Interviewer: Let's start with the surface the binder covers: a greasy patch where helix and loops meet, edged by charged residues of both signs. The target is a CMP/dCMP-type deaminase domain-containing protein from Synergistota, and the binder is a nanobody. Residues are numbered sequentially along each chain.

Target sequence: MNKPQLILKAIKENLIPLTQKEVTAGNHVFGGLVLDKESCRVITAGSNNRQANPIYHGEIDTIQRFFADGDHPNPADCIFVASHDPCSMCISAISWAGFHEIWVLFGYDDVEKEFGMPVDIMMYKEVFGAEGATDYNKFFRKYYLKKEAAKQENAAELRKEIAEIEKLYGEMRVEDFDYPGM

Starting nanobody: QVKLEESGGGSVQAGGSLRLSCAASGHESDIIIMGWFRQVPGKEREGVARILTEYDVAWYADSVRDRFTISQDNAKNTVYLQMNSLKLEDTAIYYCTLIEFLDVWGYRANRVWGQGTQVTVSS

The two are predicted to dock like this:
Amino acid sequence: MNKPQLILKAIKENLIPLTQKEVTAGNHVFGGLVLDKESCRVITAGSNNRQANPIYHGEIDTIQRFFADGDHPNPADCIFVASHDPCSMCISAISWAGFHEIWVLFGYDDVEKEFGMPVDIMMYKEVFGAEGATDYNKFFRKYYLKKEAAKQENAAELRKEIAEIEKLYGEMRVEDFDYPGM
Amino acid sequence: QVKLEESGGGSVQAGGSLRLSCAASGHESDIIIMGWFRQVPGKEREGVARILTEYDVAWYADSVRDRFTISQDNAKNTVYLQMNSLKLEDTAIYYCTLIEFLDVWGYRANRVWGQGTQVTVSS
Repeated sequence: MNKPQLILKAIKENLIPLTQKEVTAGNHVFGGLVLDKESCRVITAGSNNRQANPIYHGEIDTIQRFFADGDHPNPADCIFVASHDPCSMCISAISWAGFHEIWVLFGYDDVEKEFGMPVDIMMYKEVFGAEGATDYNKFFRKYYLKKEAAKQENAAELRKEIAEIEKLYGEMRVEDFDYPGM
Repeated sequence: QVKLEESGGGSVQAGGSLRLSCAASGHESDIIIMGWFRQVPGKEREGVARILTEYDVAWYADSVRDRFTISQDNAKNTVYLQMNSLKLEDTAIYYCTLIEFLDVWGYRANRVWGQGTQVTVSS
């Protein structure tokens, strides 16, 4: 299995069940995974926990769980996977935590799913005077899972798996409040 | 109460152009996303283009990215969708939509849909 395929499998089998549970508790659909860089074995899964603390985005919850395990591997040997493009707080936290390889399922460009939040863009522009975070820099490389899956020899199969995952995320959304607030 | 007035649809041959307009009134907030979804009968609505009007930030579906342009005239509270190089698969009902955010954190937001505008592309 290629790397995009392994990451999609981890999202479907390890992240989505956790997120489904957290959404029923009143948390948002945002989540994260830490995978071993070489094998893509799942090390940690986390999900939005805004009910406990408004800064507990899926990425923050994932980082906290990863470091709570006293036997965690070195973050530099791991992949950080975010279900949705990290905001300015979370991308900084991932970098400070020592992760250098980031994969995102739903980027800010994903108009079809409307996962781009105005608050995230406003934070970049108002607080930092910036358009957003760069994908490639001295701290990390950020990959878009859908774009990388489209480059694979089995792209048609992966597009079908992505569509199944998109449907599962769509089923978790609340129709009368389509924008995740804080 | 937010009101959306849509115009500009119609029929055109493949390769042609159309321009949709959507004028908004009655919203309370400066933090507004406006844009279009489209729907082919028997399929789910899909996002086409949207704009965060205060910051002039636009997003596009991959299928339209190099052919469609969303723009705005803030003085008229109006957004436009310029649709170039139209294809048969662009045939759909195009719904203008507005989301207004009553706080920057998104705790309170309202979505409004237009009645829809038919776009038909023929060979």

Interviewer: What holds the starting design there, and how firmly do we know it?

Designer: Only as firmly as a model allows. The structures and the verdicts on binding are all computed, and no assay stands behind any of them. In the starting model, the binder's I31, I33, L52 and V104 cover the target's P118, I121 and M122. Y55 lies against M122, K125 and E126 and hydrogen-bonds to E126. W59 packs on D109, V111 and I121, and its side chain hydrogen-bonds to the backbone of Y108. F101, W105 and Y107 reach P118, V119, Y179 and M182. One awkward spot is the binder's E46, close to the target's E112, where like charges face each other. This design is the first parent.

Interviewer: Would it be possible for you to tell me how binding shifts, if at all, with F101→Y plus V104→Y, both in CDR3?

Designer: It doesn't shift noticeably, by prediction, so the parent stays. Y101 keeps P118 and its side chain gains a hydrogen bond to the backbone of G116, but F101's packing on Y179 goes. Y104 still packs on M122. Elsewhere, I33 loses P118 and W105 loses M182. My inference is that the new polar contact roughly pays for the lost packing.

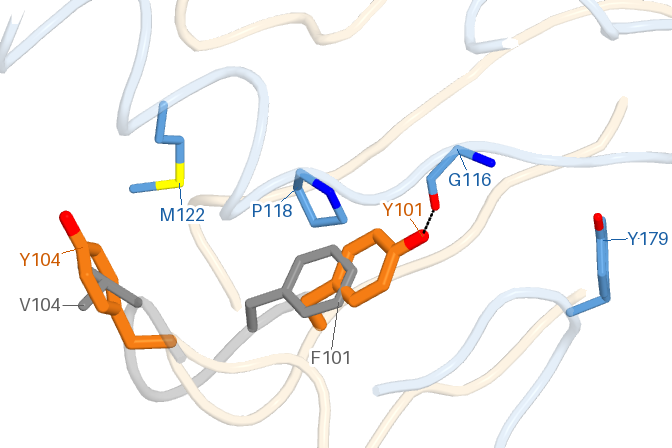
Close-up of F101→Y and V104→Y, with the old side chains in gray, the new ones in orange and the target's G116, P118, M122 and Y179 in blue. Here and below, any dashes link polar atoms that lie close in one sampled model; the description keeps to bonds found in a majority of the models.

Interviewer: Characterise the effect of I31→V in CDR1 together with F101→L in CDR3.

Designer: Unfavourable: predicted binding suffers, and the parent is kept. V31 still packs on M122, as I31 does. L101 holds P118 but gives up Y179. The whole binder also shifts in the model, and W59 loses its hydrogen bond to the Y108 backbone. The contacts don't show which of these matters most, and the two substitutions can't be separated here.

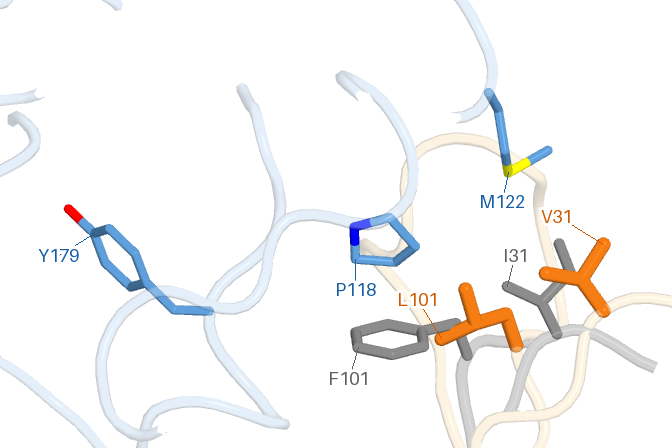
Close-up of I31→V and F101→L beside the target's P118, M122 and Y179.

Interviewer: What happens to binding of the target when the binder carries Y55→R, in CDR2?

Designer: Binding probably deteriorates, and by a large margin, so this mutant is dropped. In the parent, Y55 packs on M122, K125 and E126 and hydrogen-bonds to E126. With R55 the model finds no placement it trusts, so no new contacts can be read. This is a single substitution, so the loss belongs to it. A likely reason is that arginine brings a positive charge up to the target's K125, which is also positive.

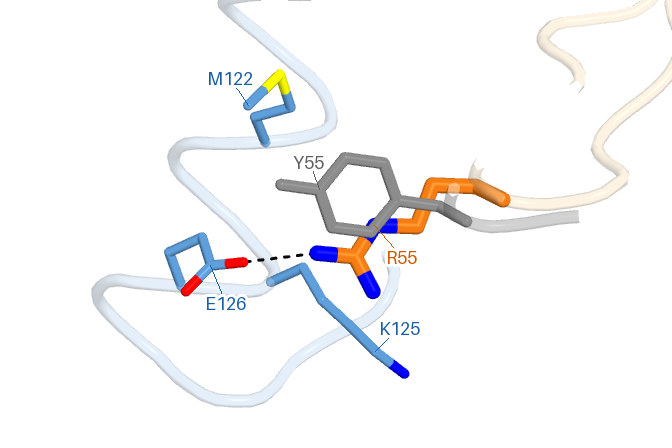
Close-up of Y55→R beside the target's M122, K125 and E126.

Interviewer: Next, L52→Q in CDR2 with V104→I in CDR3. Does binding shift with that pair?

Designer: It shifts downward, far downward, in the prediction, and the parent carries on. L52 normally packs on P118 and I121, and V104 on M122, but the mutant's placement is too uncertain to say what replaces them. I suspect the polar glutamine, which suits a greasy surface poorly, though the pair alone can't prove it.

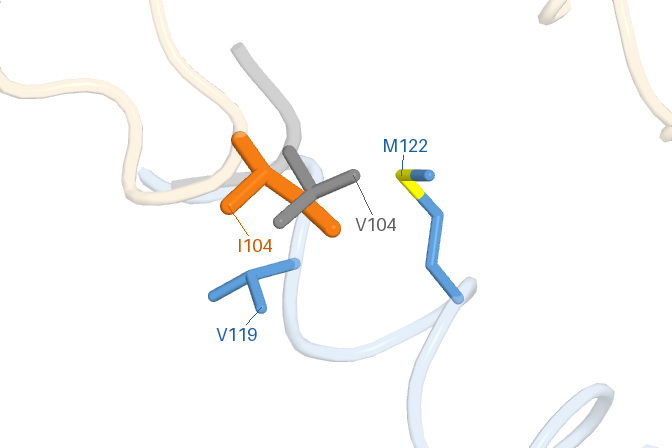
Close-up of V104→I beside the target's V119 and M122.

Interviewer: Characterise Y55→F in CDR2 combined with Y107→L in CDR3.

Designer: Unfavourable: the mutant is expected to bind less well than the parent, which stays. F55 keeps the packing on M122, K125 and E126 but has no hydroxyl, so the hydrogen bond to E126 disappears. L107 swaps Y107's packing on M182 for a backbone-to-backbone hydrogen bond with Y179. W59 also loses its bond to the Y108 backbone. The missing hydroxyl at 55 is a plausible cause, but the change at 107 may share the blame.

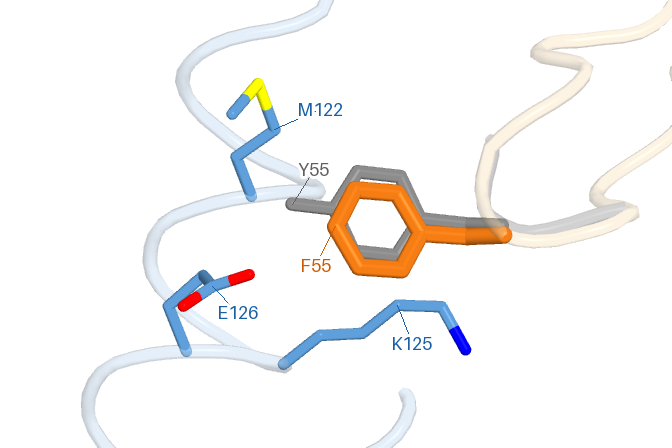
Close-up of Y55→F beside the target's M122, K125 and E126.

Interviewer: And what happens when the binder carries I33→D in CDR1 and Y55→W in CDR2?

Designer: Binding probably deteriorates, so the parent is unchanged. I33 sits on P118 in the parent, and Y55 has its packing and its hydrogen bond to E126. The model gives no dependable arrangement for D33 or W55. A charged aspartate is a poor match for a proline surface, which may be part of the problem, but the tryptophan could contribute too.

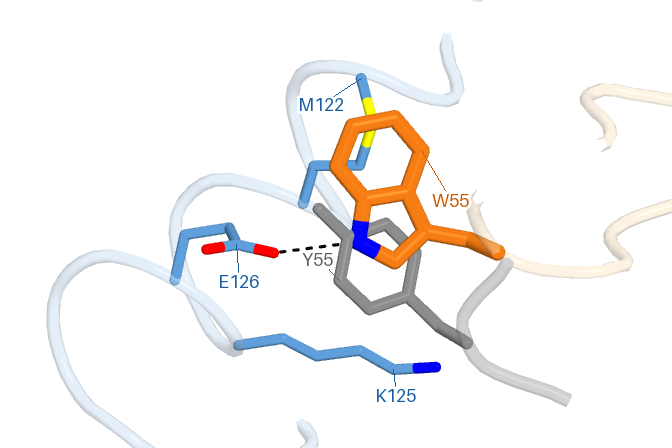
Close-up of Y55→W beside the target's M122, K125 and E126.

Interviewer: Would you tell me how binding shifts, if at all, with L52→W in CDR2 and I99→S in CDR3?

Designer: It shifts sharply downward, as modelled, and the parent holds. L52 packs on P118 and I121, and I99 on Y179. Neither new residue has a contact that can be read with confidence. Tryptophan may be too bulky for the space leucine fills, while serine gives up greasy surface at 99, so the cause remains open.

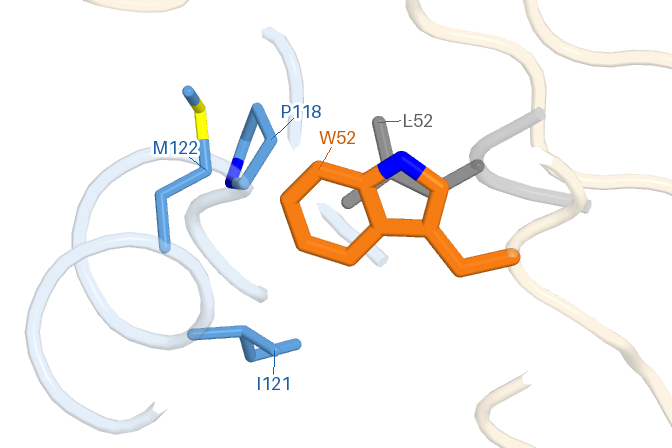
Close-up of L52→W beside the target's P118, I121 and M122.

Interviewer: Characterise I31→F in CDR1 with V104→A in CDR3.

Designer: Unfavourable: computed binding suffers, and the mutant isn't carried forward. Both original residues pack on M122, so the pair alters two neighbours on one methionine, making one side chain larger and the other smaller. The resulting placement isn't reliable enough to show how M122 is then covered. One possibility is that alanine is too short to fill its share, but nothing here isolates it.

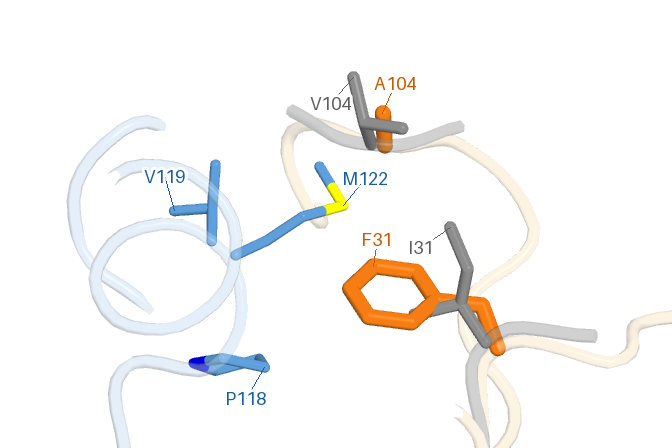
Close-up of I31→F and V104→A beside the target's P118, V119 and M122.

Interviewer: What happens to binding with I31→L in CDR1 and Y55→K in CDR2?

Designer: Binding probably deteriorates badly, so the parent remains. I31's packing on M122 and Y55's contacts with M122, K125 and E126 are the ones at stake, and the model can't place the mutant with any assurance. Lysine at 55, like arginine, sets a positive charge near K125. That is the likelier culprit, given how poorly arginine fares alone, but I31→L isn't cleared.

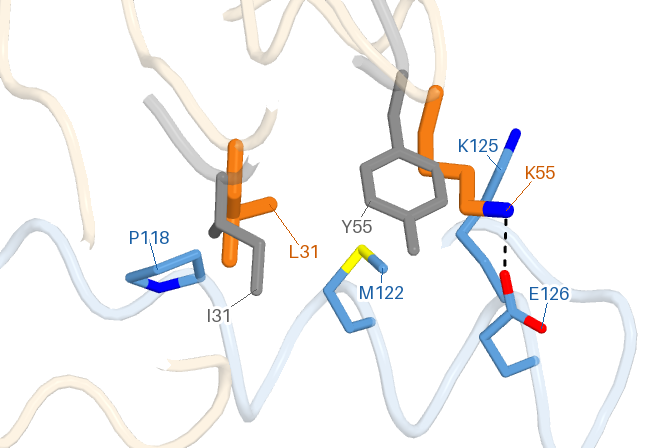
Close-up of I31→L and Y55→K beside the target's P118, M122, K125 and E126.

Interviewer: How does binding shift, if it does, with the CDR3 neighbours W105→H and G106→L?

Designer: It shifts downward in the prediction, and the parent stays. W105 packs on V119 and M182, while G106 only grazes F177 and Y179. No trustworthy contacts emerge for H105 or L106. Histidine offers less greasy surface than tryptophan, which may explain some of the loss, but the added bulk at 106 can't be ruled out.

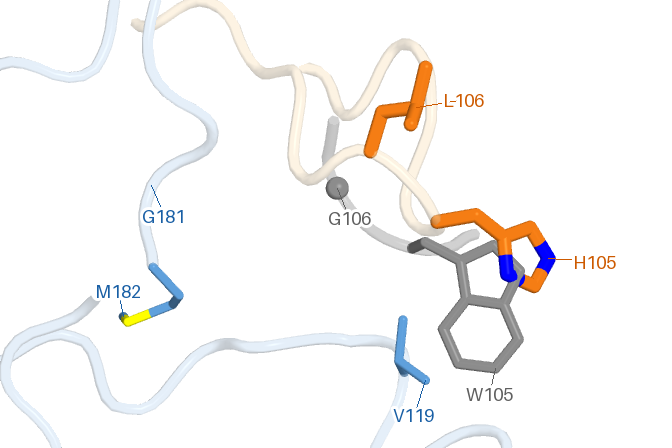
Close-up of W105→H and G106→L beside the target's V119, G181 and M182.

Interviewer: Now a single substitution, I33→T in CDR1. Characterise its effect.

Designer: Neutral: predicted binding is about the same, so the parent isn't replaced. I33 packs on P118, whereas T33 has no lasting contact with the target. Since the loss costs so little, isoleucine's hold on P118 is probably a minor contribution.

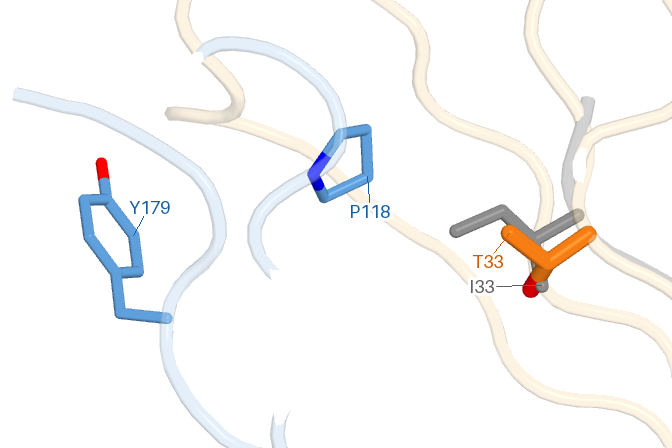
Close-up of I33→T beside the target's P118 and Y179.

Interviewer: What happens when the binder carries L52→F alone, in CDR2?

Designer: Binding probably stays level, and the parent stands. F52 keeps L52's packing on P118 and I121 and reaches M122 as well. That extra contact brings no predicted gain, perhaps because M122 is already well covered by other binder residues.

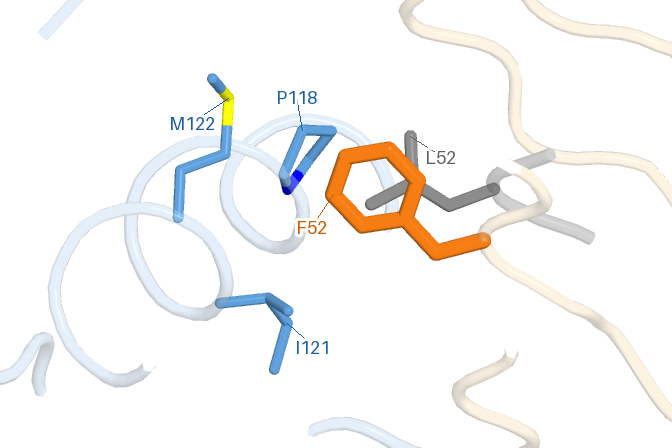
Close-up of L52→F beside the target's P118, I121 and M122.

Interviewer: Would binding shift with F101→L and V104→P, both in CDR3?

Designer: Not to any clear degree, according to the model, so the parent is kept. L101 has only a slight touch on P118 and loses Y179, while P104 still packs on M122. The binder also shifts its position, and L52 lets go of P118. On those contacts I'd expect a loss, so they don't explain why the result is level.

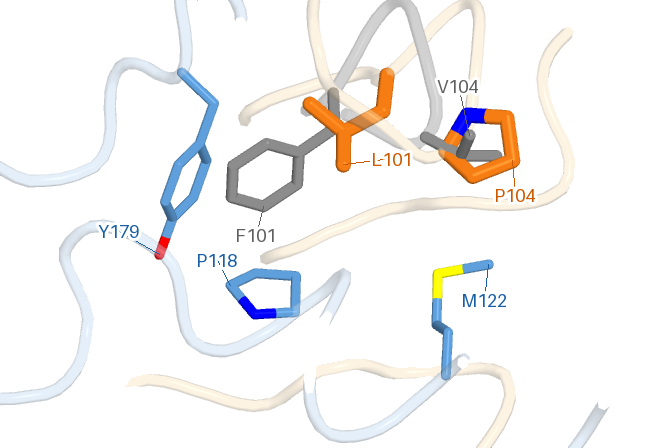
Close-up of F101→L and V104→P beside the target's P118, M122 and Y179.

Interviewer: Characterise I33→F in CDR1, on its own.

Designer: Favourable: predicted binding improves, and this mutant becomes the parent. I33 touches only P118, while F33 packs on F115, M117 and P118. Around it, the binder's F37 gains packing on K113, and R50's side chain gains a hydrogen bond to the backbone of F115. W59 loses its hydrogen bond to the Y108 backbone, evidently without cancelling the gain. The larger aromatic ring likely helps by covering more of this greasy surface.

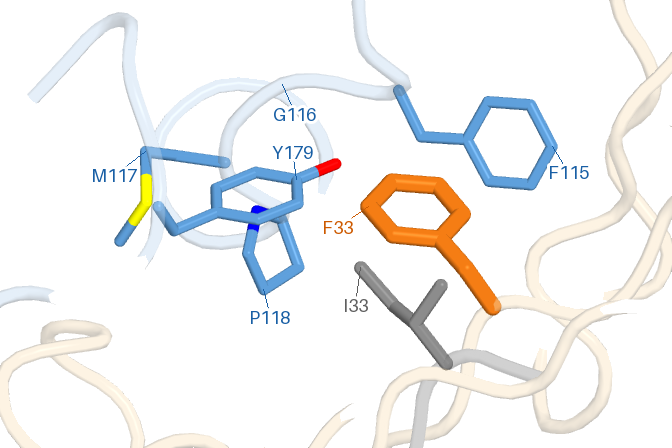
Close-up of I33→F beside the target's F115, G116, M117, P118 and Y179.

Interviewer: With F33 in place, what happens when the binder also carries W59→N in CDR2 and T97→I in CDR3?

Designer: Binding probably improves, so both join F33 in the new parent. W59 packs on D109 and I121 in the old parent. N59 gives up I121 but keeps D109 and adds a hydrogen bond to it. I97 packs on F115, as T97 does. Nearby, F33 and V57 gain I121, and A61 gains E112, while R111 loses a salt bridge with E114. Perhaps the smaller residue at 59 leaves I121 free for F33 and V57, though T97→I may deserve part of the credit.

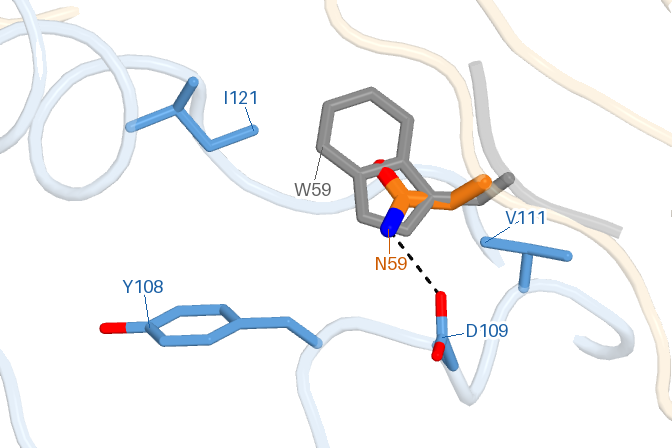
Close-up of W59→N beside the target's Y108, D109, V111 and I121.

Interviewer: On that parent, how does binding shift, if at all, with L52→H in CDR2 and R108→D in CDR3?

Designer: It shifts downward, as computed, and the parent with F33, N59 and I97 stays. H52 keeps I121 but loses P118. R108 has only a marginal contact with D178, and D108 has no stable one. The more polar histidine probably suits the greasy patch less well than leucine, but the charge reversal at 108 comes with it, so the blame is shared.

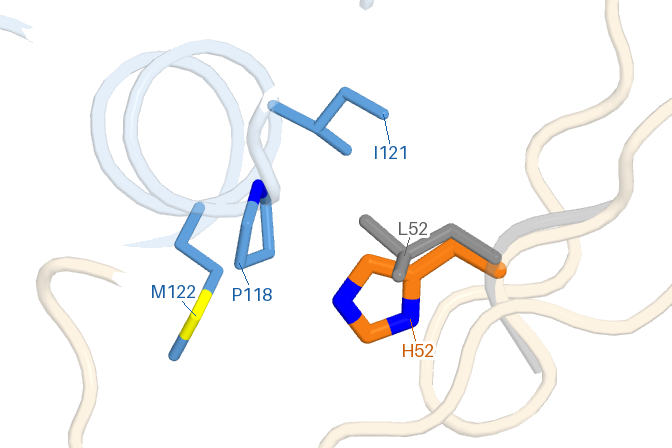
Close-up of L52→H beside the target's P118, I121 and M122.

Interviewer: Same parent, now N59→T in CDR2 with V104→I in CDR3. Characterise that.

Designer: Favourable: predicted binding improves again, and this mutant becomes the parent. T59 loses N59's hydrogen bond to D109 but still packs there and adds V111. I104 packs on M122, as V104 does. Threonine's methyl group may suit V111, though the pair doesn't show which substitution matters more. V104→I also appears in the poor pairing with L52→Q, so isoleucine there isn't harmful in every setting.

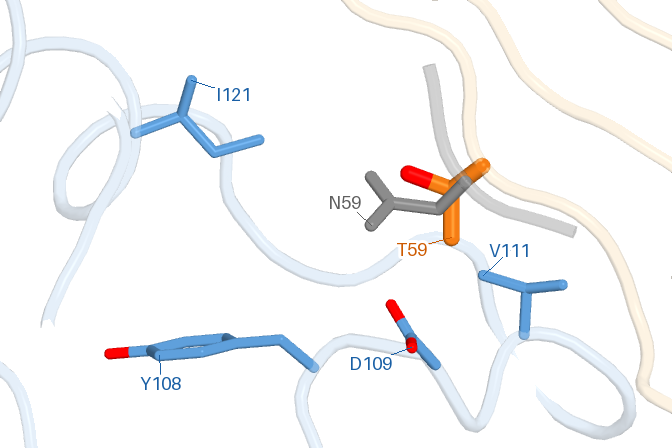
Close-up of N59→T beside the target's Y108, D109, V111 and I121.

Interviewer: So which design stands as the best, and how does it compare with the start?

Designer: This last parent, carrying I33→F, W59→T, T97→I and V104→I. It is predicted to bind far better than the starting design, and the model is confident about its interface, but whether it binds in reality is unknown.

Best design: QVKLEESGGGSVQAGGSLRLSCAASGHESDIIFMGWFRQVPGKEREGVARILTEYDVATYADSVRDRFTISQDNAKNTVYLQMNSLKLEDTAIYYCILIEFLDIWGYRANRVWGQGTQVTVSS

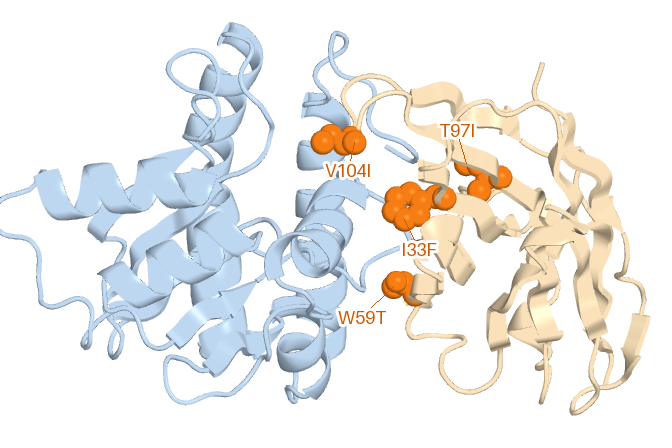
The whole final complex, with the target in pale blue, the binder in pale orange and the side chains that differ from the start as orange spheres.

Interviewer: What does this target want from a binder?

Designer: The predictions favor a greasy, well-fitted core with polar contacts around it. At 33, a large aromatic is the clearest gain: F33 covers F115, M117, P118 and I121 in the final model, threonine merely holds level, and aspartate appears only in a poor pair. At 52, leucine or phenylalanine serves P118 and I121. Glutamine, histidine and tryptophan there all come with losses, though always alongside another change.

Position 55 favors tyrosine, which combines packing on M122 and K125 with a hydrogen bond to E126. Avoid arginine there, and probably lysine. Phenylalanine and tryptophan also sit in weaker mutants, but never alone. At 31, isoleucine remains the safest choice, since every alternative falls in a losing pair.

At 59, the smaller asparagine and then threonine accompany gains beside D109 and V111, and at 97 isoleucine accompanies one against F115. Position 104 is more tolerant: it faces M122, and isoleucine is in the best design, while tyrosine and proline sit in level pairs. Keeping W105 on V119 looks prudent, but its only replacement is tested together with a change at 106.

Around the edge, charges should be paired with their opposites. In the final model, the binder's E44 meets the target's K113, and its R65 meets D109. E46 still sits near E112, an untested weak point. Above all, avoid placing a positive charge at 55, near K125, and be wary of polar side chains against P118 and I121.